The starting design, an 81-residue minibinder, lay with its first and third helices against a largely helical surface of a DUF222 domain-containing protein from Microbacterium. All structures and binding outcomes described here were computed, and should be read as predictions rather than measurements.

Target sequence: MSAPRRPVRALLGDGSVPADVLRRMEPALAAAGDPATWSPVAEARVRMAAAVALKAVHTELSATPGLPWDEVAALDVLLGQAWVNKVVAQVRKRAAIDRNRPIPDHGVQP

Starting binder: MSEEEREDERLFKELKREIDELKRLFVGSDDLEELKRAYEDFKRKYRRYAPKLSRKRRRIIEHDMRFVEEFLRIAEEDERR

Computed backbone of the complex, before any changes:
Amino acid sequence: MSAPRRPVRALLGDGSVPADVLRRMEPALAAAGDPATWSPVAEARVRMAAAVALKAVHTELSATPGLPWDEVAALDVLLGQAWVNKVVAQVRKRAAIDRNRPIPDHGVQP
Amino acid sequence: MSEEEREDERLFKELKREIDELKRLFVGSDDLEELKRAYEDFKRKYRRYAPKLSRKRRRIIEHDMRFVEEFLRIAEEDERR
């Protein structure tokens, strides 16, 4: 008996938001500004952008050669509300951390 | 694979591609009337195709439609303010 392949949940790394999702969202996040200031429409647009980005990542992962059909089906969790909520929460968490970070004293950019 | 299963798959893939494209339009457009018209067009097509789809595939498409409907509800409320 060979060891089974790792489940999709392990491929997604403990439910952490993949960096590629956030990268794909950058234009929408820039347009929406600081999450603390989001209007309901701005948040709705960010949530739509998250759904689009998650679909793109789902498509890329589903194209993995040799992936069993049950693991491909398991990737469908990325397309649900739970993952959209997780992405939005991560965006808000990162913005709060950045807001509280000490500002560098040397004038060095980012 | 039966003819019925092949048609189900074909119609589903077409609808899935179109709703995904619609979501991308919603991310990029500030024109609420454009968005409403695009979604009405999608709904008309969906109503024609839905009887030919399996229940599971209908639920997948309708799940995506809920994202779009929620956006429109919020945007319409915002416009009234």
């Amino acid at each position: 008996m060979s060891a089974p392949r790792r489940p999709v949940r392990a491929l997604l790394g403990d439910g952490s938001v993949p960096a590629d999702v956030l990268r794909r969202m950058e234009p929408a996040l820039a347009a929406a500004g600081d999450p603390a200031t989001w209007s309901p429409v701005a948040e709705a647009r960010v949530r739509m952008a998250a759904a689009v980005a998650l679909k793109a990542v789902h498509t890329e992962l589903s194209a993995t050669p040799g992936l069993p059909w049950d693991e491909v089906a398991a990737l469908d969790v990325l397309l649900g509300q739970a993952w959209v909520n997780k992405v939005v929460a991560q965006v808000r968490k990162r913005a709060a951390i950045d807001r509280n970070r000490p500002i560098p004293d040397h004038g060095v950019q980012p | 694979m039966s003819e019925e299963e092949r048609e189900d798959e074909r119609l589903f893939k077409e609808l899935k591609r179109e709703i995904d494209e619609l979501k991308r339009l919603f991310v990029g457009s500030d024109d609420l009337e454009e968005l409403k018209r695009a979604y009405e067009d999608f709904k008309r097509k969906y109503r024609r195709y839905a009887p030919k789809l399996s229940r599971k595939r209908r639920r997948i498409i309708e799940h995506d439609m809920r994202f779009v409907e929620e956006f429109l509800r919020i945007a319409e409320e915002d416009e009234r303010r």

Binder Lys23, Phe26, Val27, Phe67 and Phe71 gathered around target Met48. Target Arg45 hydrogen-bonded to the binder backbone at positions 26, 27 and 29 and formed a salt bridge with binder Asp30. Below, substituted residues always belong to the binder and their contact partners to the target.

The first candidate, Asp20Glu/Arg24Lys/His63Gln, replaced residues that respectively paired with Lys55, touched Val52 and hydrogen-bonded to the Leu79 backbone. It was more likely to bind, by the model, and became the incumbent, the design on which subsequent substitutions were made. Glu20 met Lys55 without a salt bridge, Lys24 retained Val52, and Gln63 only grazed Leu79 and Gly80. Binder Lys16 no longer approached target Lys55 closely, so reduced repulsion may have helped.

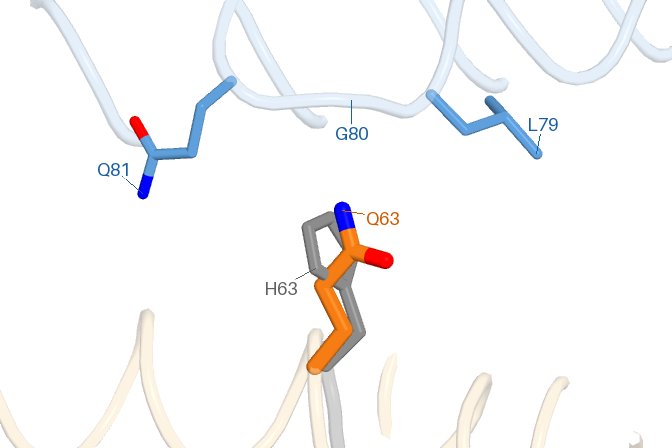
His63Gln is shown near target Leu79, Gly80 and Gln81, with the old side chain gray, the new one orange and target residues blue. Throughout, dashed lines are the polar contacts of just the one model drawn; a bond that most other predictions lack is treated as absent in the text.

In Phe67Lys/Glu70Gln/Ala75Ile, the phenylalanine had covered Arg47, Met48, Ala51, Gln81 and Val84, the glutamate had no stable partner, and the alanine skimmed Val41. Predicted binding became less likely. Lys67 hydrogen-bonded to the Leu79 backbone and Ile75 rested on Val41, apparently too little to replace the ring's packing.

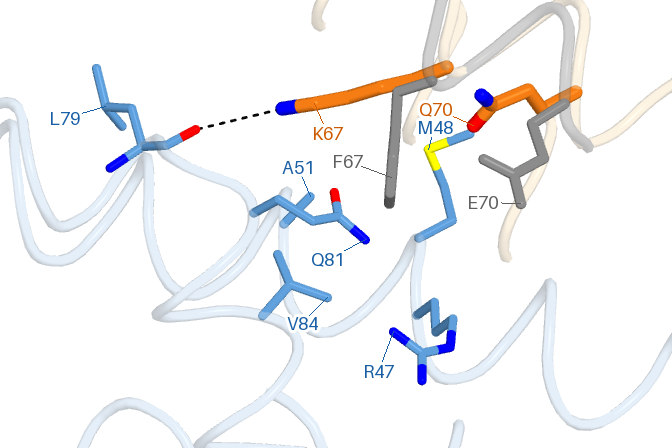
Phe67Lys/Glu70Gln is shown with target Met48, Leu79 and Gln81.

Glu20Gln/Phe67Glu/Phe71Met altered the Lys55 contact, the same ring, and a second ring lying on Ala44, Arg45 and Met48. The model judged it far less likely to bind. Met71 kept those partners and Gln20 added a hydrogen bond to the Val52 backbone, but Glu67 scarcely reached Met48 and Gln81. A carboxylate probably suited this largely nonpolar patch poorly.

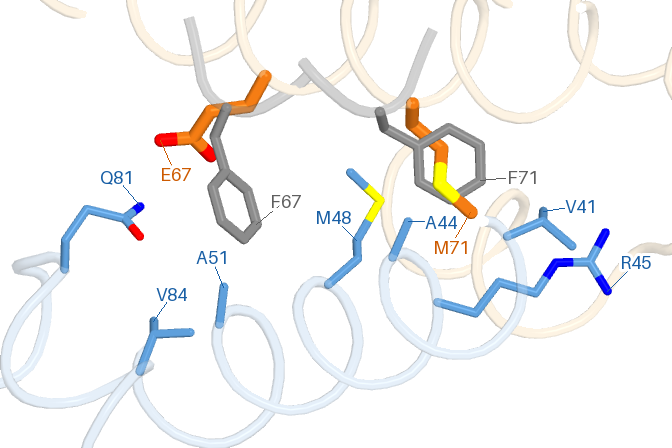
Phe71Met and Phe67Glu appear beside target Ala44, Arg45, Met48 and Gln81.

Phe26Gln/Val27Ala/Phe67Trp exchanged three side chains bordering Met48. Binding was predicted to be much less likely. No reliable pose emerged, so lost nonpolar surface could not be distinguished from a poorly fitting tryptophan.

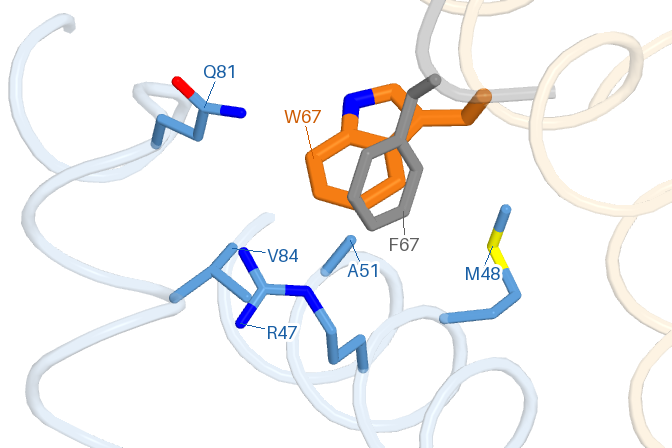
Phe67Trp is drawn with target Met48, Ala51 and Val84.

Phe67Ile/Glu70Pro/Asp78Ala changed the ring on Met48, the unengaged glutamate and an aspartate touching Val41. The computed likelihood of binding fell sharply, and the binder could not be placed with confidence. Proline, lacking a backbone amide hydrogen, may have disrupted the third helix.

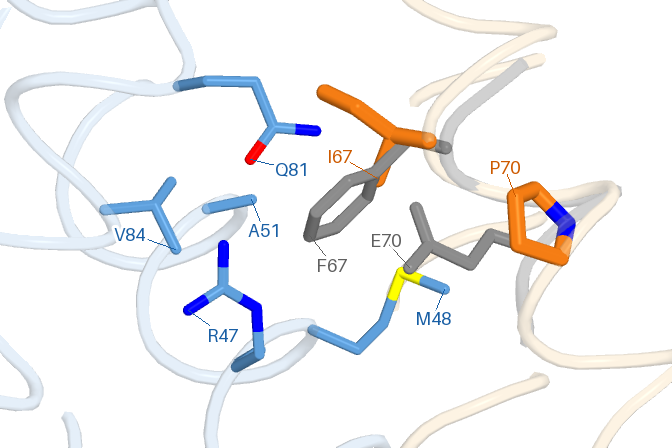
Phe67Ile/Glu70Pro is overlaid on the incumbent's pose near target Met48 and Gln81.

Lys23Met/Gly28Lys/Val68Thr involved a lysine resting on Met48, a glycine grazing Arg45 and a valine grazing Met48. The model found this candidate more likely to bind, making it the incumbent. Met23 spanned Met48, Val52 and Lys55, Thr68 settled against Met48, and Lys28 had no lasting partner. Binder Asp64 also gained a salt bridge to target Lys55. Broader packing and better charge pairing plausibly contributed, although no substitution was isolated.

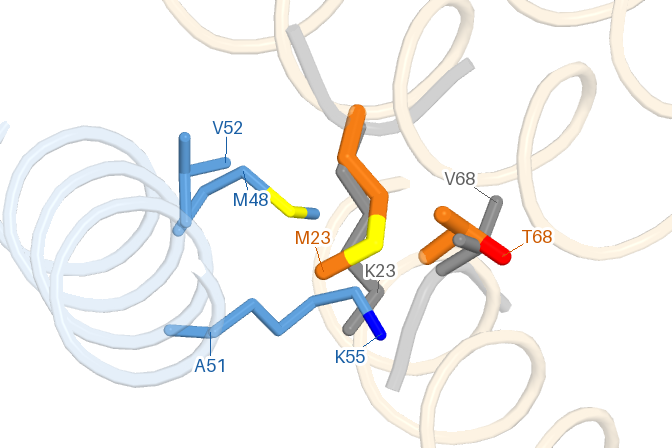
Lys23Met/Val68Thr is shown with target Met48, Val52 and Lys55.

Phe71Ser/Ile74Asn/Asp78Ile replaced residues that together covered Pro40, Val41, Ala44, Arg45 and Met48. It was far less likely to bind in the model. The pose shifted: Ser71 touched Met48 and hydrogen-bonded to Gln81, Asn74 made only glancing contacts, and Ile78 met Pro40, Glu43 and Arg47. Smaller polar residues at 71 and 74 perhaps could not hold the original placement.

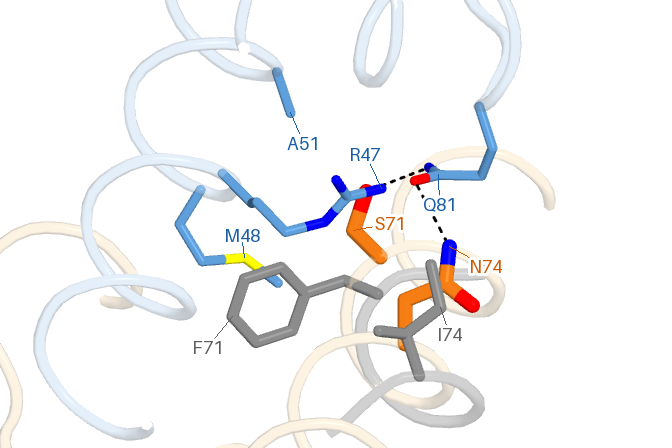
Phe71Ser/Ile74Asn appears near target Arg47, Met48 and Gln81, with the old binder superposed on the new pose.

Met23Leu/Phe67Ser/Phe71Lys substituted three neighbours of Met48. Modelled binding became much less likely, with no dependable pose. Removing both aromatic rings probably stripped away much of the hydrophobic interface.

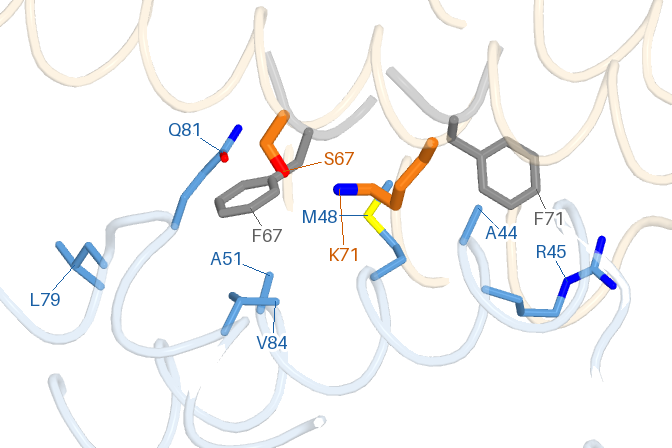
Phe67Ser/Phe71Lys is placed on the incumbent's pose beside target Arg45, Met48 and Gln81.

In Val27Thr/Gln63Leu/Phe67Ile, the valine had touched Met48 and Ala49, the glutamine Gly80, and the phenylalanine Met48, Ala51, Gln81 and Val84. The model rated binding less likely. Leu63 added Gln81, but Thr27 lacked the backbone hydrogen bond to Arg45 and Ile67 retained only Met48; either loss could have mattered.

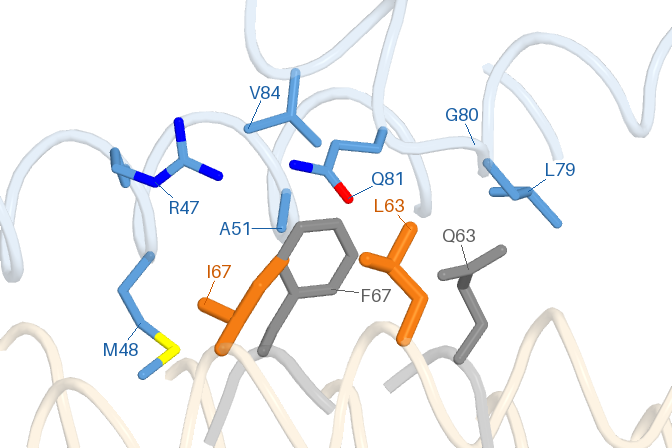
Phe67Ile and Gln63Leu are drawn with target Met48, Gly80 and Gln81.

Lys16Glu/Asp64Lys/Phe67Leu changed a lysine skimming Lys55 and Thr59, the aspartate paired with Lys55, and the ring at 67. This candidate was predicted less likely to bind. Glu16 took over the salt bridge, Lys64 found no stable partner, and Leu67 reached only Met48, suggesting that an aliphatic chain could not match the ring's coverage.

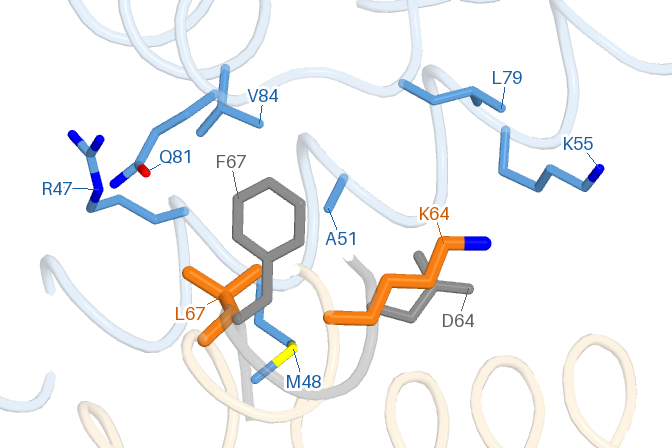
Phe67Leu and Asp64Lys appear with target Met48, Lys55 and Gln81.

Val27Ala/Gln63Arg/Ile74Pro altered contacts with Met48 and Ala49, with Gly80, and with Pro40, Val41 and Ala44, respectively. By the model, binding was far less likely. Arg63 moved to Leu79, while Ala27 kept only Met48 and Pro74 only Pro40. Thinner packing and helix strain were both plausible causes.

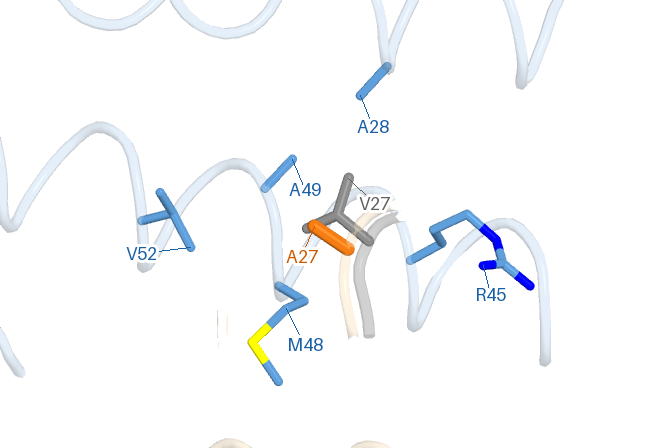
Val27Ala is shown beside target Arg45, Met48 and Ala49.

Met23Phe/Ser29Trp/Phe67Asp replaced two neighbours of Met48 and a loop serine whose backbone held Arg45. The predicted chance of binding dropped steeply. Phe23 preserved methionine's partners and Trp29 lay against Val41 and Arg45, but Asp67 offered only a hydrogen bond to Gln81. Binder Val27 and Asp30 also lost their polar links to target Arg45, probably compounding the ring's removal.

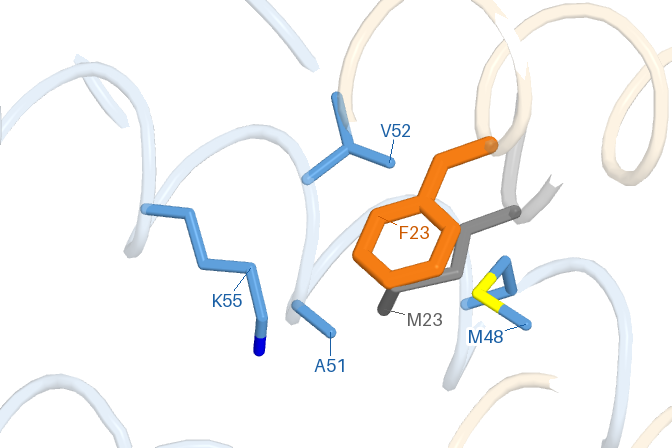
Met23Phe is drawn with target Met48, Val52 and Lys55.

Arg55Lys/Gln63His/Asp64Leu changed a binder arginine without steady contacts, the glutamine on Gly80 and the aspartate paired with target Lys55. Binding was less likely in the model. His63 touched Leu79, and Leu64 still met target Lys55 but could not balance its charge, consistent with a useful role for that salt bridge.

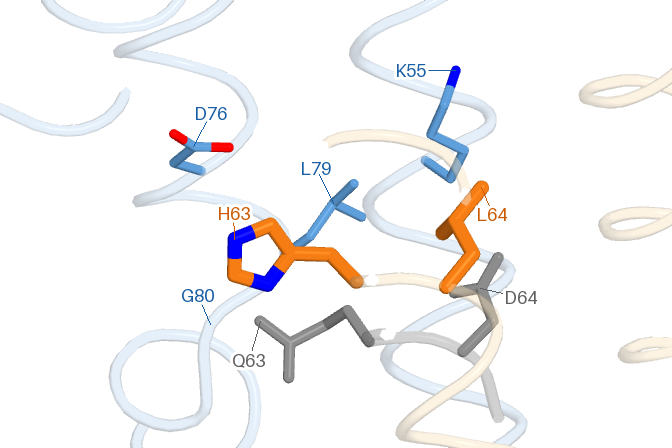
Gln63His/Asp64Leu appears beside target Lys55, Leu79 and Gly80.

Phe26Gln/Thr68Leu/Ile74Phe exchanged two residues on Met48 and the isoleucine over Pro40, Val41 and Ala44. The model considered it much less likely to bind. All three positions kept their partners, and Gln26 added a hydrogen bond to Arg45, so local contacts explained little. Binder Val27, however, left target Met48 and Ala49, possibly reflecting a poorer overall fit.

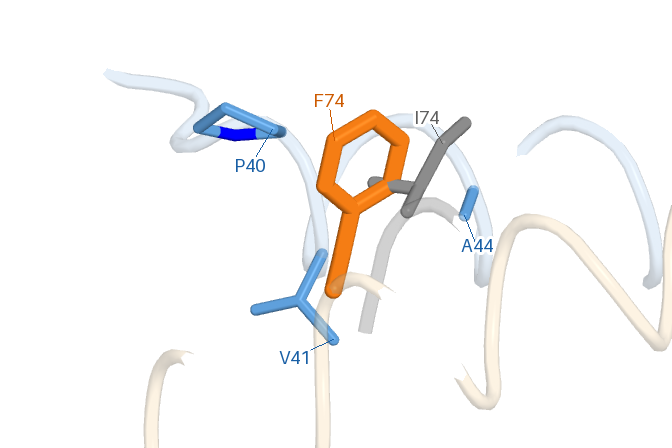
Ile74Phe is shown with target Pro40, Val41 and Ala44.

Asp64Val/Phe67Arg/Phe71Tyr replaced the salt-bridge partner of Lys55 and both third-helix rings on Met48. Computed binding became far less likely, and the pose was unresolved. Removing an acid and adding a cation may have been unfavourable against a surface bearing basic residues.

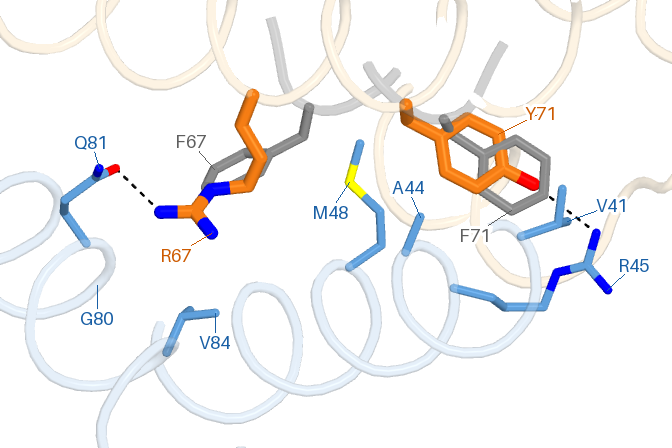
Phe67Arg/Phe71Tyr is drawn near target Arg45, Met48 and Gln81.

Lys16Glu/Phe67Tyr/Asp78Arg altered a glancing contact with Lys55, the ring spanning Met48 and Val84, and a contact with Val41. It was less likely to bind, according to the model. Glu16 paired with Lys55 and the other two kept their partners, while binder Met23 lost target Lys55. The contacts gave no clear explanation, though burying tyrosine's hydroxyl might have carried a cost.

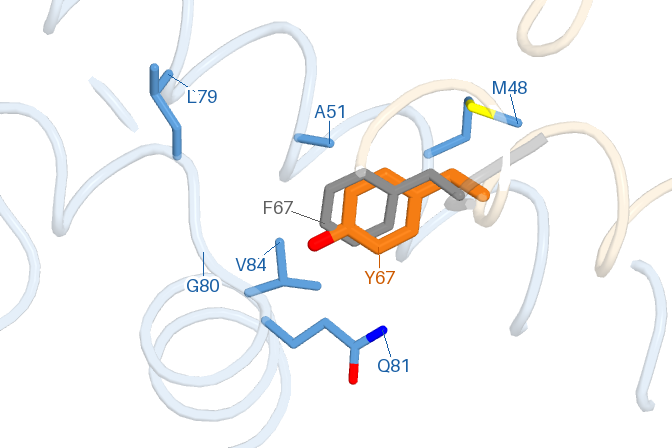
Phe67Tyr appears among target Met48, Ala51, Gln81 and Val84.

Phe26His/Phe67Tyr/Phe71Tyr made three rings around Met48 more polar. The prediction was that binding became far less likely. His26 lost the backbone hydrogen bond to Arg45 and Tyr67 retained only Ala51 and Val84. A new hydrogen bond from Tyr71 to Arg45 apparently did not compensate.

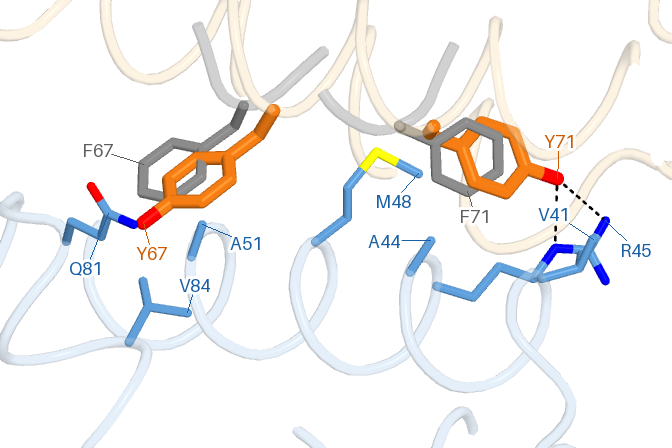
Phe67Tyr/Phe71Tyr is shown with target Arg45, Met48, Ala51 and Val84.

The best design overall was therefore the sixth candidate, carrying Asp20Glu/Lys23Met/Arg24Lys/Gly28Lys/His63Gln/Val68Thr relative to the start. By the model, it was more likely to bind than the starting design, and its interface was confidently predicted.

Final binder: MSEEEREDERLFKELKREIEELMKLFVKSDDLEELKRAYEDFKRKYRRYAPKLSRKRRRIIEQDMRFTEEFLRIAEEDERR

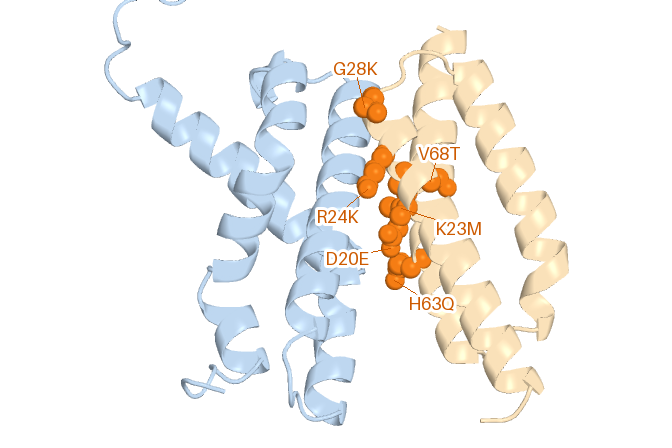
The final complex is shown with the target pale blue, the binder pale orange and side chains that differ from the start as orange spheres.

Taken together, the predictions favoured a hydrophobic cluster around target Met48: phenylalanine at binder positions 26, 67 and 71, valine at 27 and methionine at 23, with Ile74 covering target Pro40, Val41 and Ala44. At the edges, they favoured an acid at binder position 64 facing target Lys55, and backbone hydrogen bonds plus binder Asp30 holding target Arg45. Every candidate replacing Phe67 fared worse, although substitutions always came in groups, so individual roles remained inferences. The predictions argued against charged, smaller or more polar replacements for the rings, prolines within the third helix, and trading broad nonpolar packing for an isolated hydrogen bond.